Interviewer: Which surface of the target does this nanobody cover?

Designer: The target is NrdH-redoxin from Bacillales, and the nanobody covers a helix, the neighbouring strands and nearby loops. Every structure and outcome here is computed, with nothing measured in a lab.

Interviewer: The target sequence is: MSSSKKIVLWSRKGCQACQELKAFLAEKGYSYENVDVEGRDYLRDILELKYGVRHVPVVEIGSHGIYEGITDSDFARIERLLSGSERSGGES

The starting nanobody is: QVQLVESGGALVQPGGSLRLSCAASGFTSSHTITRWYRQAPGKEREWVAGINPKIGYIKYEDSVKGRFTISRDDARNTVYLQMNSLKPEDTAVYYCAKIELGFGYNFDTYWGQGTQVTVSS

Folding the sequences together gives this model.
Amino acid sequence: MSSSKKIVLWSRKGCQACQELKAFLAEKGYSYENVDVEGRDYLRDILELKYGVRHVPVVEIGSHGIYEGITDSDFARIERLLSGSERSGGES
Amino acid sequence: QVQLVESGGALVQPGGSLRLSCAASGFTSSHTITRWYRQAPGKEREWVAGINPKIGYIKYEDSVKGRFTISRDDARNTVYLQMNSLKPEDTAVYYCAKIELGFGYNFDTYWGQGTQVTVSS
Repeated sequence: MSSSKKIVLWSRKGCQACQELKAFLAEKGYSYENVDVEGRDYLRDILELKYGVRHVPVVEIGSHGIYEGITDSDFARIERLLSGSERSGGES
Repeated sequence: QVQLVESGGALVQPGGSLRLSCAASGFTSSHTITRWYRQAPGKEREWVAGINPKIGYIKYEDSVKGRFTISRDDARNTVYLQMNSLKPEDTAVYYCAKIELGFGYNFDTYWGQGTQVTVSS
């Protein structure tokens, strides 16, 4: 019933695209966990392992251990993947 | 229970070939990555090659590029490392690792027991 998808946003300070994604998620009422990669190369290593990229932003969306990673800031795809999910307040 | 079993290690002459197998069972996640590592006598374990089949990503350590090829057989839940043009410096215990990827930076790594490769004339 109340099946909300989890959202993880990989971001860094000074990233304009990251701020735009945060603003989009907040405006639409989606809560997310922020993973700040600033100064943490091992987190960029994990992104490369998972998605073949070292850049941010990367948005992960899913539930029950099944997730998708969006590496190109495709807001339409992000919202489509979130369709059918109930909103949670704010940034988690 | 999650299990990883490496096989295929042997003694071969320089220039020879071997195919290592990493057979896995008990994994339920669709987000698993396989990585090959090796540890030579007196050295730290080093990464050799990896495959993320979900995104079609394969990467090799520079010293093995063009000589080693990683491949998979999903029906047998097995990943292979084809090693060609073997050199004495490839002598090591080879380990496979499977990484179950979760949200964010959460992941679990599972290791096999290793298989010995010896390249000597």

How do they meet?

Designer: Numbering runs sequentially along each chain, without an antibody scheme. The binder's CDR1 and CDR2 loops gather around target Glu48 and Leu49. In CDR3, Phe103 lies against the target's strands, and the backbone of Gly104 hydrogen-bonds to target Lys50 and Glu60. Each trial mutates the best binder so far, called the reference.

Interviewer: What does p.Gly102Asp + p.Tyr105Met + p.Thr109Phe do?

Designer: It is predicted to strengthen binding and becomes the reference. Asp102 keeps glycine's backbone hydrogen bond to target Lys50 and adds bonds to target His64 and the Gly65 backbone, so a short carboxylate seems to suit that loop. Met105 retains tyrosine's contacts with target Val35 and Leu43 and also reaches Trp10. Position 109 makes no steady contact either way. No single mutation can take the credit.

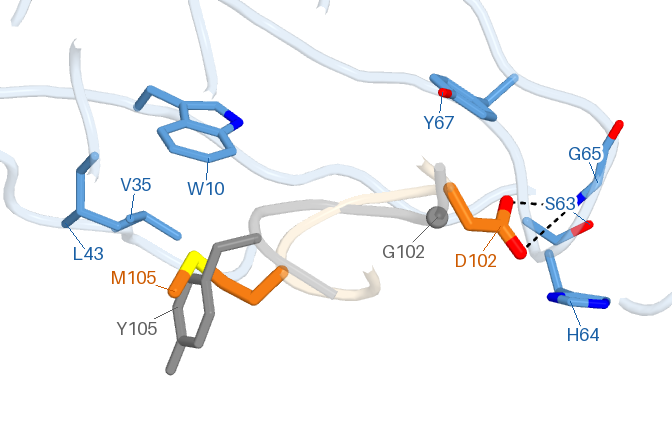
Mutations p.Gly102Asp + p.Tyr105Met are shown with old side chains gray, new ones orange and target residues, including Trp10 and His64, blue. Dashes in these pictures mark polar contacts in a single prediction; only those that persist from model to model count as bonds in the text.

Interviewer: And p.Leu101Glu + p.Asp102Val + p.Gly104Ala?

Designer: That comes out far behind in the prediction, with no reliable placement on the target. Valine cannot make aspartate's side-chain hydrogen bonds, and alanine may crowd the close backbone approach to target Lys50 and Glu60, but both explanations are inferences.

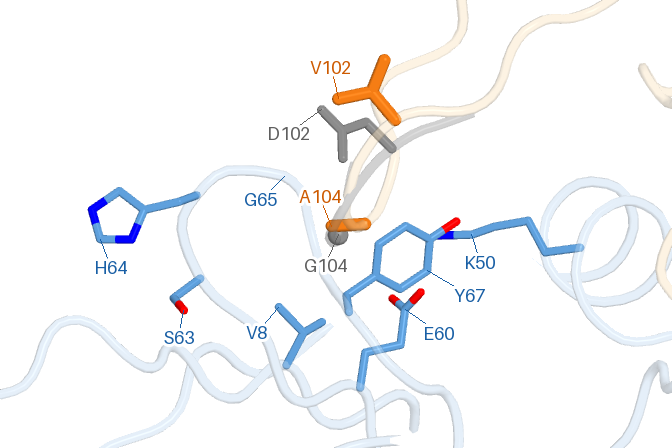
Mutations p.Gly104Ala + p.Asp102Val appear with target Lys50, Glu60 and His64.

Interviewer: How does p.Ile33Leu + p.Ile55Leu + p.Phe103Tyr fare?

Designer: The predicted effect is negative, and the new contacts are uncertain. In the reference, the isoleucines touch target Leu49 and Tyr51, while binder Phe103 nestles among target Val8, Ile61 and Tyr67. An added hydroxyl might fit poorly there, or the leucines' different branching might matter.

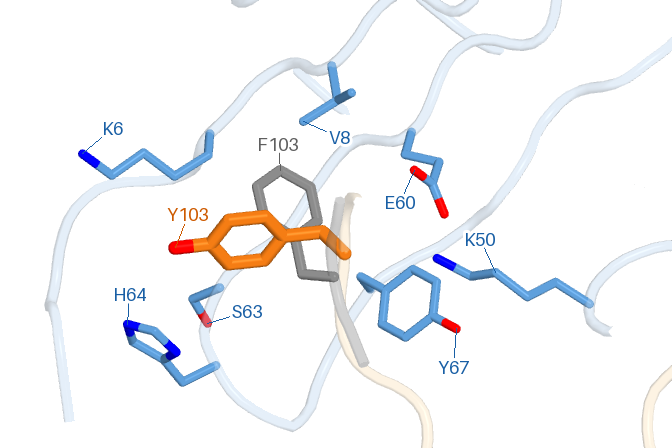
Mutation p.Phe103Tyr appears with target Val8, Glu60 and Tyr67.

Interviewer: What about p.Ile33Val + p.Asn52Met + p.Asp102His?

Designer: It is predicted to weaken binding, and its position on the target is unclear. Valine offers target Leu49 less surface, methionine cannot replace asparagine's hydrogen bond to that residue's backbone, and histidine may fit the target's His64 loop less well than aspartate.

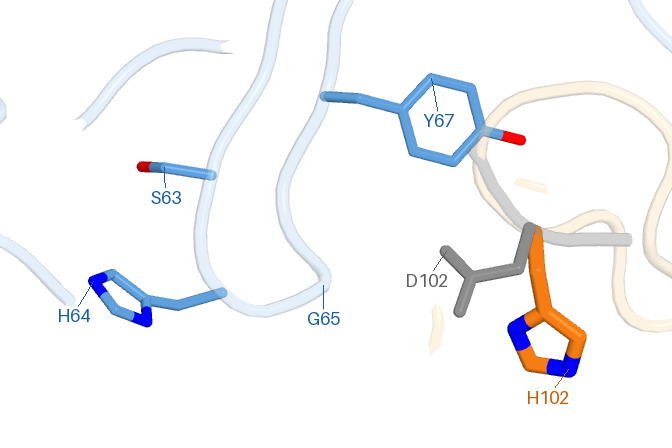
Mutation p.Asp102His is drawn beside target His64 and Gly65.

Interviewer: What happens with p.Lys59Arg + p.Leu101Glu + p.Phe107Val?

Designer: This trial comes out ahead in the prediction, and all three mutations carry forward. Arg59 preserves the salt bridge to target Glu48. Glu101 stays against target Lys50 but leaves Leu49, which binder Ile99 now touches. Val107 meets target Ile46 as phenylalanine does, with less bulk. These contacts alone don't explain the gain.

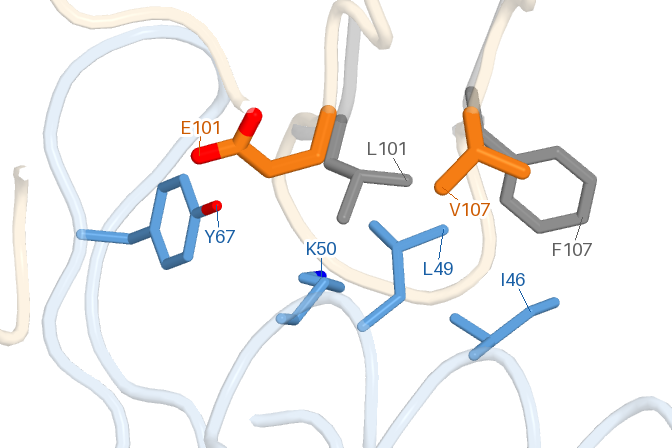
Mutations p.Leu101Glu + p.Phe107Val appear with target Ile46, Leu49 and Lys50.

Interviewer: And p.Asn52Leu + p.Tyr57Pro + p.Arg59Phe?

Designer: The predicted effect is strongly negative, with no dependable model of the complex. The mutations remove the amide that bonds to the backbone of target Leu49 and Lys50, the ring against target Gly52, and the charge paired with target Glu48. Proline may also distort CDR2.

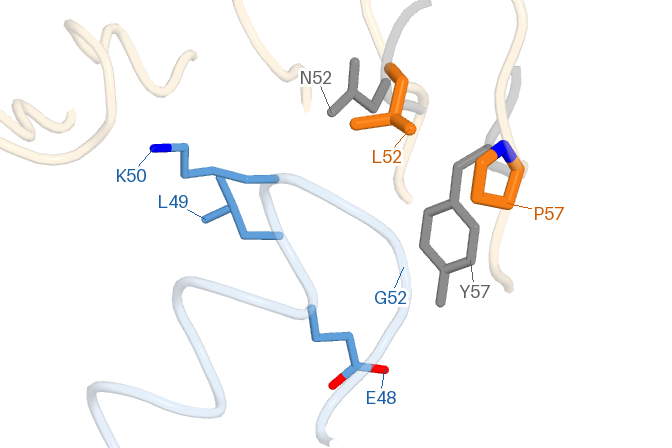
Mutations p.Asn52Leu + p.Tyr57Pro are overlaid on the reference pose near target Glu48, Leu49 and Gly52.

Interviewer: Where does p.Ile33Leu + p.Asn52Leu + p.Ile55Tyr land?

Designer: Far behind in the prediction, and without a trustworthy pose. Leu52 again lacks asparagine's hydrogen-bonding group. The reshaped side chain beside target Leu49 and the larger one beside target Tyr51 could also contribute.

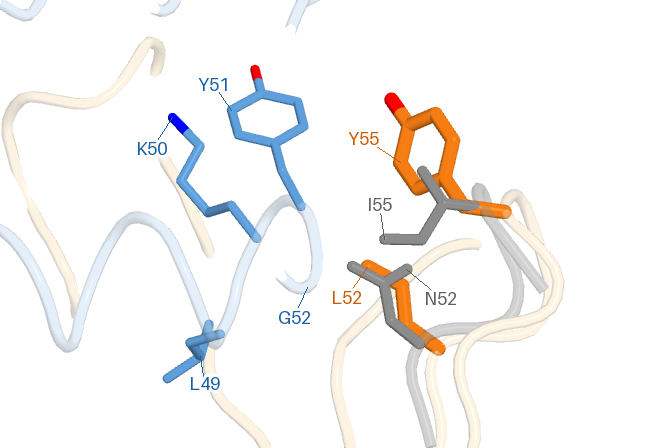
Mutations p.Ile55Tyr + p.Asn52Leu are overlaid on the reference pose near target Leu49 and Tyr51.

Interviewer: What does p.Tyr57Leu + p.Ile99Leu + p.Phe109Tyr do?

Designer: It is predicted to weaken binding greatly. In the reference, binder Tyr57 touches target Gly52, while binder Ile99 and Phe109 both touch target Leu49. The packing around that leucine may be sensitive to shape, but the variant's placement is too uncertain to tell.

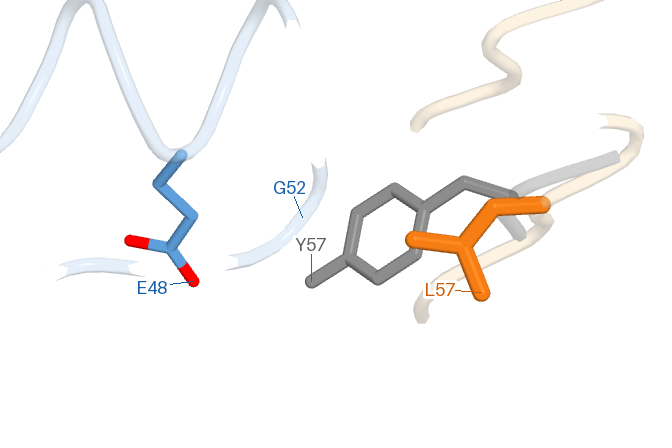
Mutation p.Tyr57Leu is overlaid on the reference pose near target Glu48 and Gly52.

Interviewer: How about p.Arg35Met + p.Glu101Trp + p.Phe103Thr?

Designer: It falls far behind in the prediction, with no convincing arrangement on the target. Threonine is probably too small to replace phenylalanine's broad contact with the strands. The other mutations alter side chains resting on target Leu49 and Lys50, so the cause may be shared.

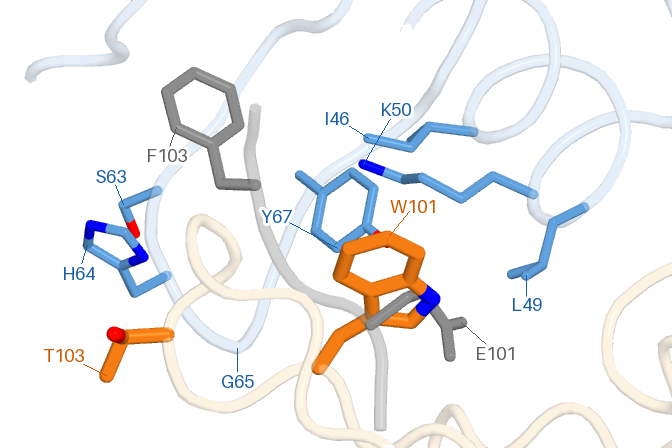
Mutations p.Phe103Thr + p.Glu101Trp are overlaid on the reference pose near target Lys50 and Tyr67.

Interviewer: And p.Val107Phe alone?

Designer: The predicted effect is strongly negative. Both side chains touch target Ile46, so the contact itself doesn't explain it; the ring may simply be too bulky beside the helix. This isolated reversal suggests that Val107 contributes to the gain in the trial that introduces it.

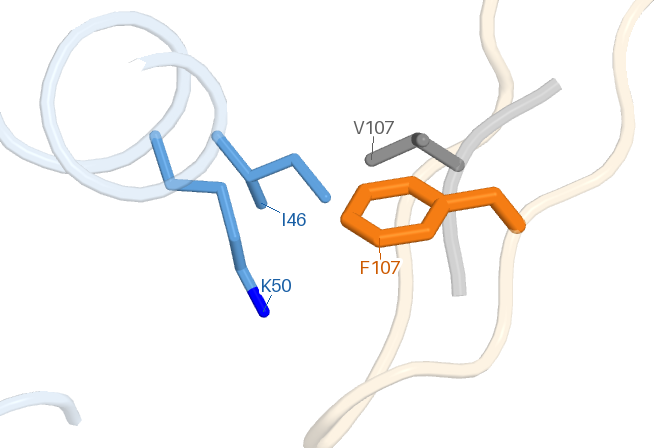
Mutation p.Val107Phe is drawn beside target Ile46 and Lys50.

Interviewer: What comes of p.Ile33Ala + p.Arg59Lys + p.Glu101Leu?

Designer: It is predicted to strengthen binding, making it the new reference. Ala33 only grazes target Leu49, but Leu101 now covers both Leu49 and Lys50, perhaps compensating. Lys59 keeps the salt bridge to target Glu48. Binder His31 gains contact with target Lys50 and a hydrogen bond to Tyr67, while binder Asn52 loses its bond to the target's Lys50 backbone.

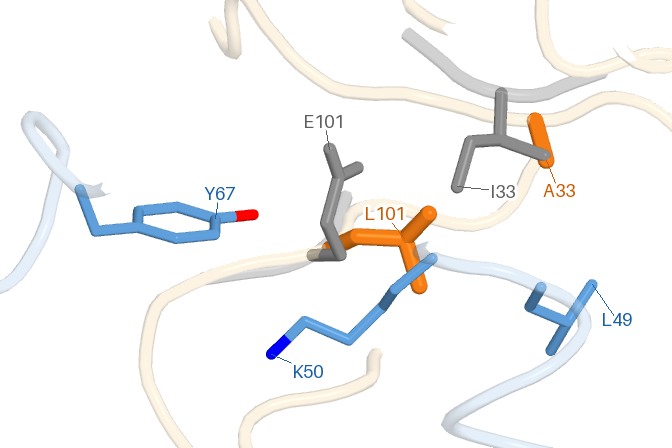
Mutations p.Glu101Leu + p.Ile33Ala appear with target Leu49, Lys50 and Tyr67.

Interviewer: What about p.Arg35Ile + p.Asn52Gln + p.Gly104Pro?

Designer: That comes out far behind in the prediction, and the binder shifts. Proline, which has no backbone NH, rests against target Glu60 and Tyr67 without glycine's hydrogen bonds, a plausible cause. Ile35 still touches target Leu49, and Gln52 bonds to the backbone of target Lys50 instead of Leu49. New framework contacts with target Asp45 don't make up the difference.

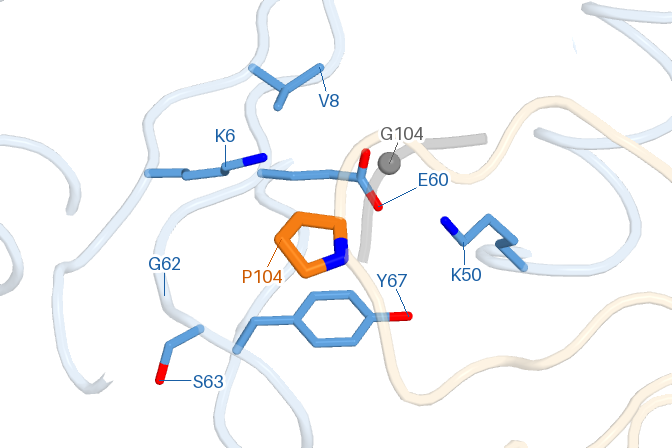
Mutation p.Gly104Pro appears with target Lys50, Glu60 and Tyr67.

Interviewer: And p.Met105Pro alone?

Designer: The predicted effect is positive, so proline joins the reference. It keeps methionine's contacts with target Trp10 and Val35 but gives up Leu43. Binder Ala33 settles against target Leu49, while binder Tyr57 loses a hydrogen bond to target Glu48 and contact with Gly52. The contacts don't clearly explain the gain; proline may hold CDR3 in a suitable shape.

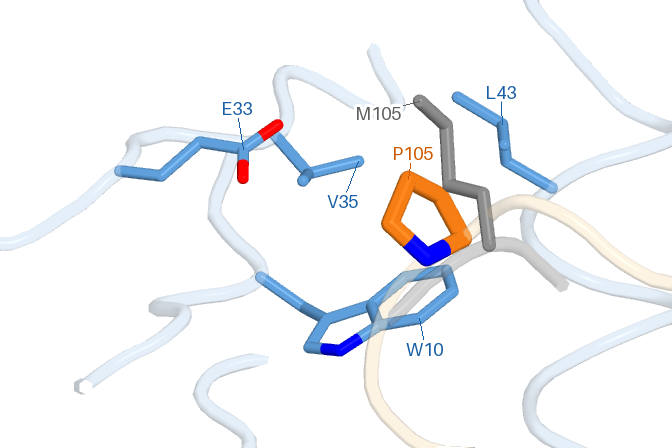
Mutation p.Met105Pro is drawn beside target Trp10, Val35 and Leu43.

Interviewer: How does p.Ala33Val + p.Asp102Gly + p.Pro105Tyr compare?

Designer: It is predicted to weaken binding sharply. Val33 still touches target Leu49, and Tyr105 adds target Leu43, but Gly102 loses the hydrogen bonds to target His64 and Gly65. Losing those, along with proline's rigidity, probably outweighs the added packing.

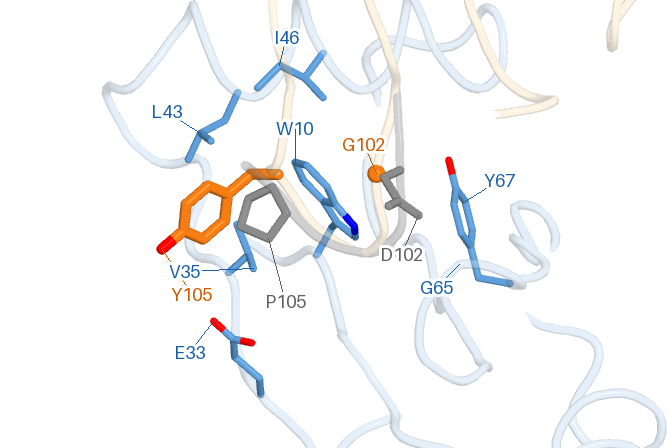
Mutations p.Pro105Tyr + p.Asp102Gly appear with target Trp10, Leu43 and Gly65.

Interviewer: What happens with p.Asn52Glu + p.Tyr57Lys + p.Phe103Trp?

Designer: The prediction puts it far behind and leaves its placement unresolved. Tryptophan may be too large for phenylalanine's site, and glutamate cannot donate asparagine's hydrogen bond to the target's Leu49 backbone. Lysine also replaces the ring lying against target Glu48.

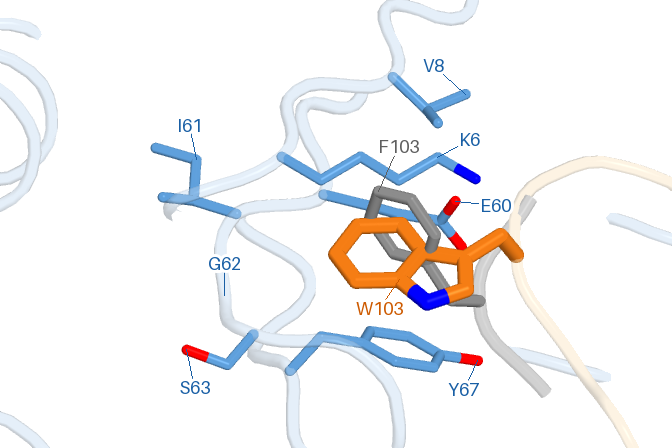
Mutation p.Phe103Trp appears with target Val8, Ile61 and Tyr67.

Interviewer: And p.Tyr57Phe + p.Leu101Val + p.Gly104Glu?

Designer: The predicted effect is strongly negative, and the binder moves. Glu104 loses glycine's backbone bonds and only brushes target Tyr67, suggesting there is no room for its side chain in the original spot. Phe57 gains contact with target Leu49 and Gly52, but Val101 leaves Leu49, and binder Asp102 loses its backbone bond to target Lys50.

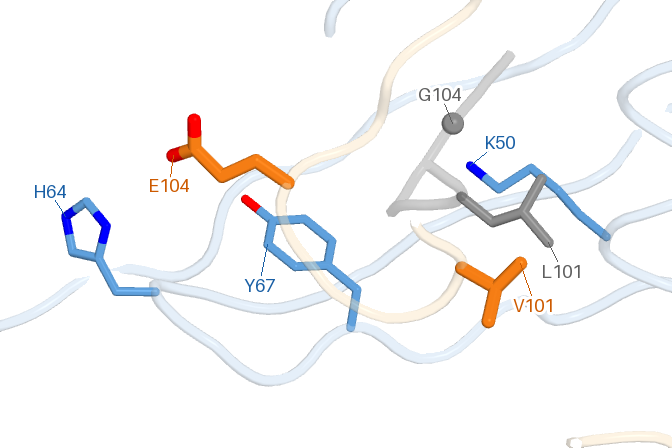
Mutations p.Gly104Glu + p.Leu101Val appear near target Lys50 and Tyr67, with the reference overlaid on the new pose.

Interviewer: What does p.Arg35Ile + p.Leu101Tyr + p.Phe103Leu do?

Designer: It is predicted to weaken binding greatly, again with a shifted pose. Ile35 keeps contact with target Leu49 but loses arginine's salt bridge to Asp45. Tyr101 scarcely reaches target Lys50, and Leu103 only skims target Gly65 to Tyr67, abandoning most of phenylalanine's site. Any of these losses could matter.

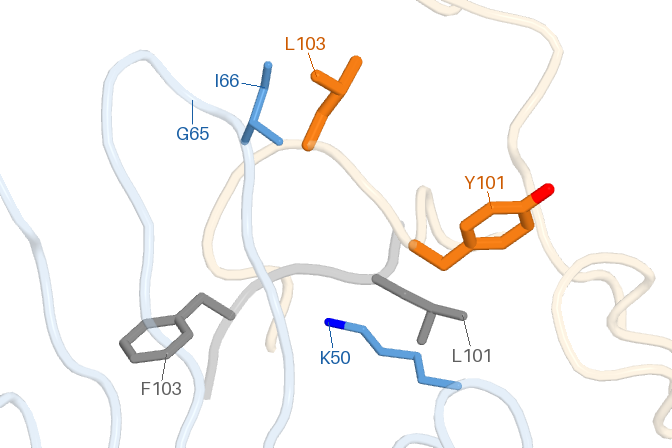
Mutations p.Phe103Leu + p.Leu101Tyr appear near target Lys50, Gly65 and Ile66, with the reference overlaid on the new pose.

Interviewer: Which design ranks highest overall?

Designer: The reference from the p.Met105Pro trial, which comes out far ahead of the start in the prediction and has a confidently modelled interface. It differs from the start by p.Ile33Ala + p.Gly102Asp + p.Tyr105Pro + p.Phe107Val + p.Thr109Phe.

Its sequence is: QVQLVESGGALVQPGGSLRLSCAASGFTSSHTATRWYRQAPGKEREWVAGINPKIGYIKYEDSVKGRFTISRDDARNTVYLQMNSLKPEDTAVYYCAKIELDFGPNVDFYWGQGTQVTVSS

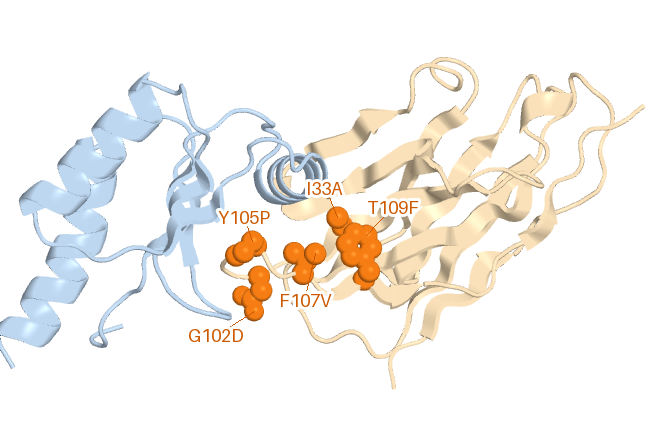
The whole final complex shows the target in pale blue and the binder in pale orange, with side chains that differ from the start as orange spheres.

Interviewer: So what does this target want from a binder?

Designer: The predictions favor a closely fitted CDR3: Asp102 bonding to the target's His64 loop, Phe103 spreading across its strands, and Gly104 bringing the backbone up to target Lys50 and Glu60. Compact nonpolar residues follow, with Pro105 against target Trp10 and Val35, and Val107 against target Ile46. Only those two choices have support from single mutations.

Along the helix, the favored design surrounds target Leu49 with binder Ala33, Ile99 and Leu101, and bonds to its backbone through binder Asn52. Positive side chains at binder positions 35 and 59 pair with target Asp45 and Glu48, with either lysine or arginine serving at 59.

The predictions disfavor a bulky ring at 107. Every variant replacing Asn52, Asp102, Phe103 or Gly104 also falls behind, as do those replacing Arg35, Ile55 or Tyr57. Those mutations always come with others, so keeping these binder residues is a cautious choice rather than a proven requirement.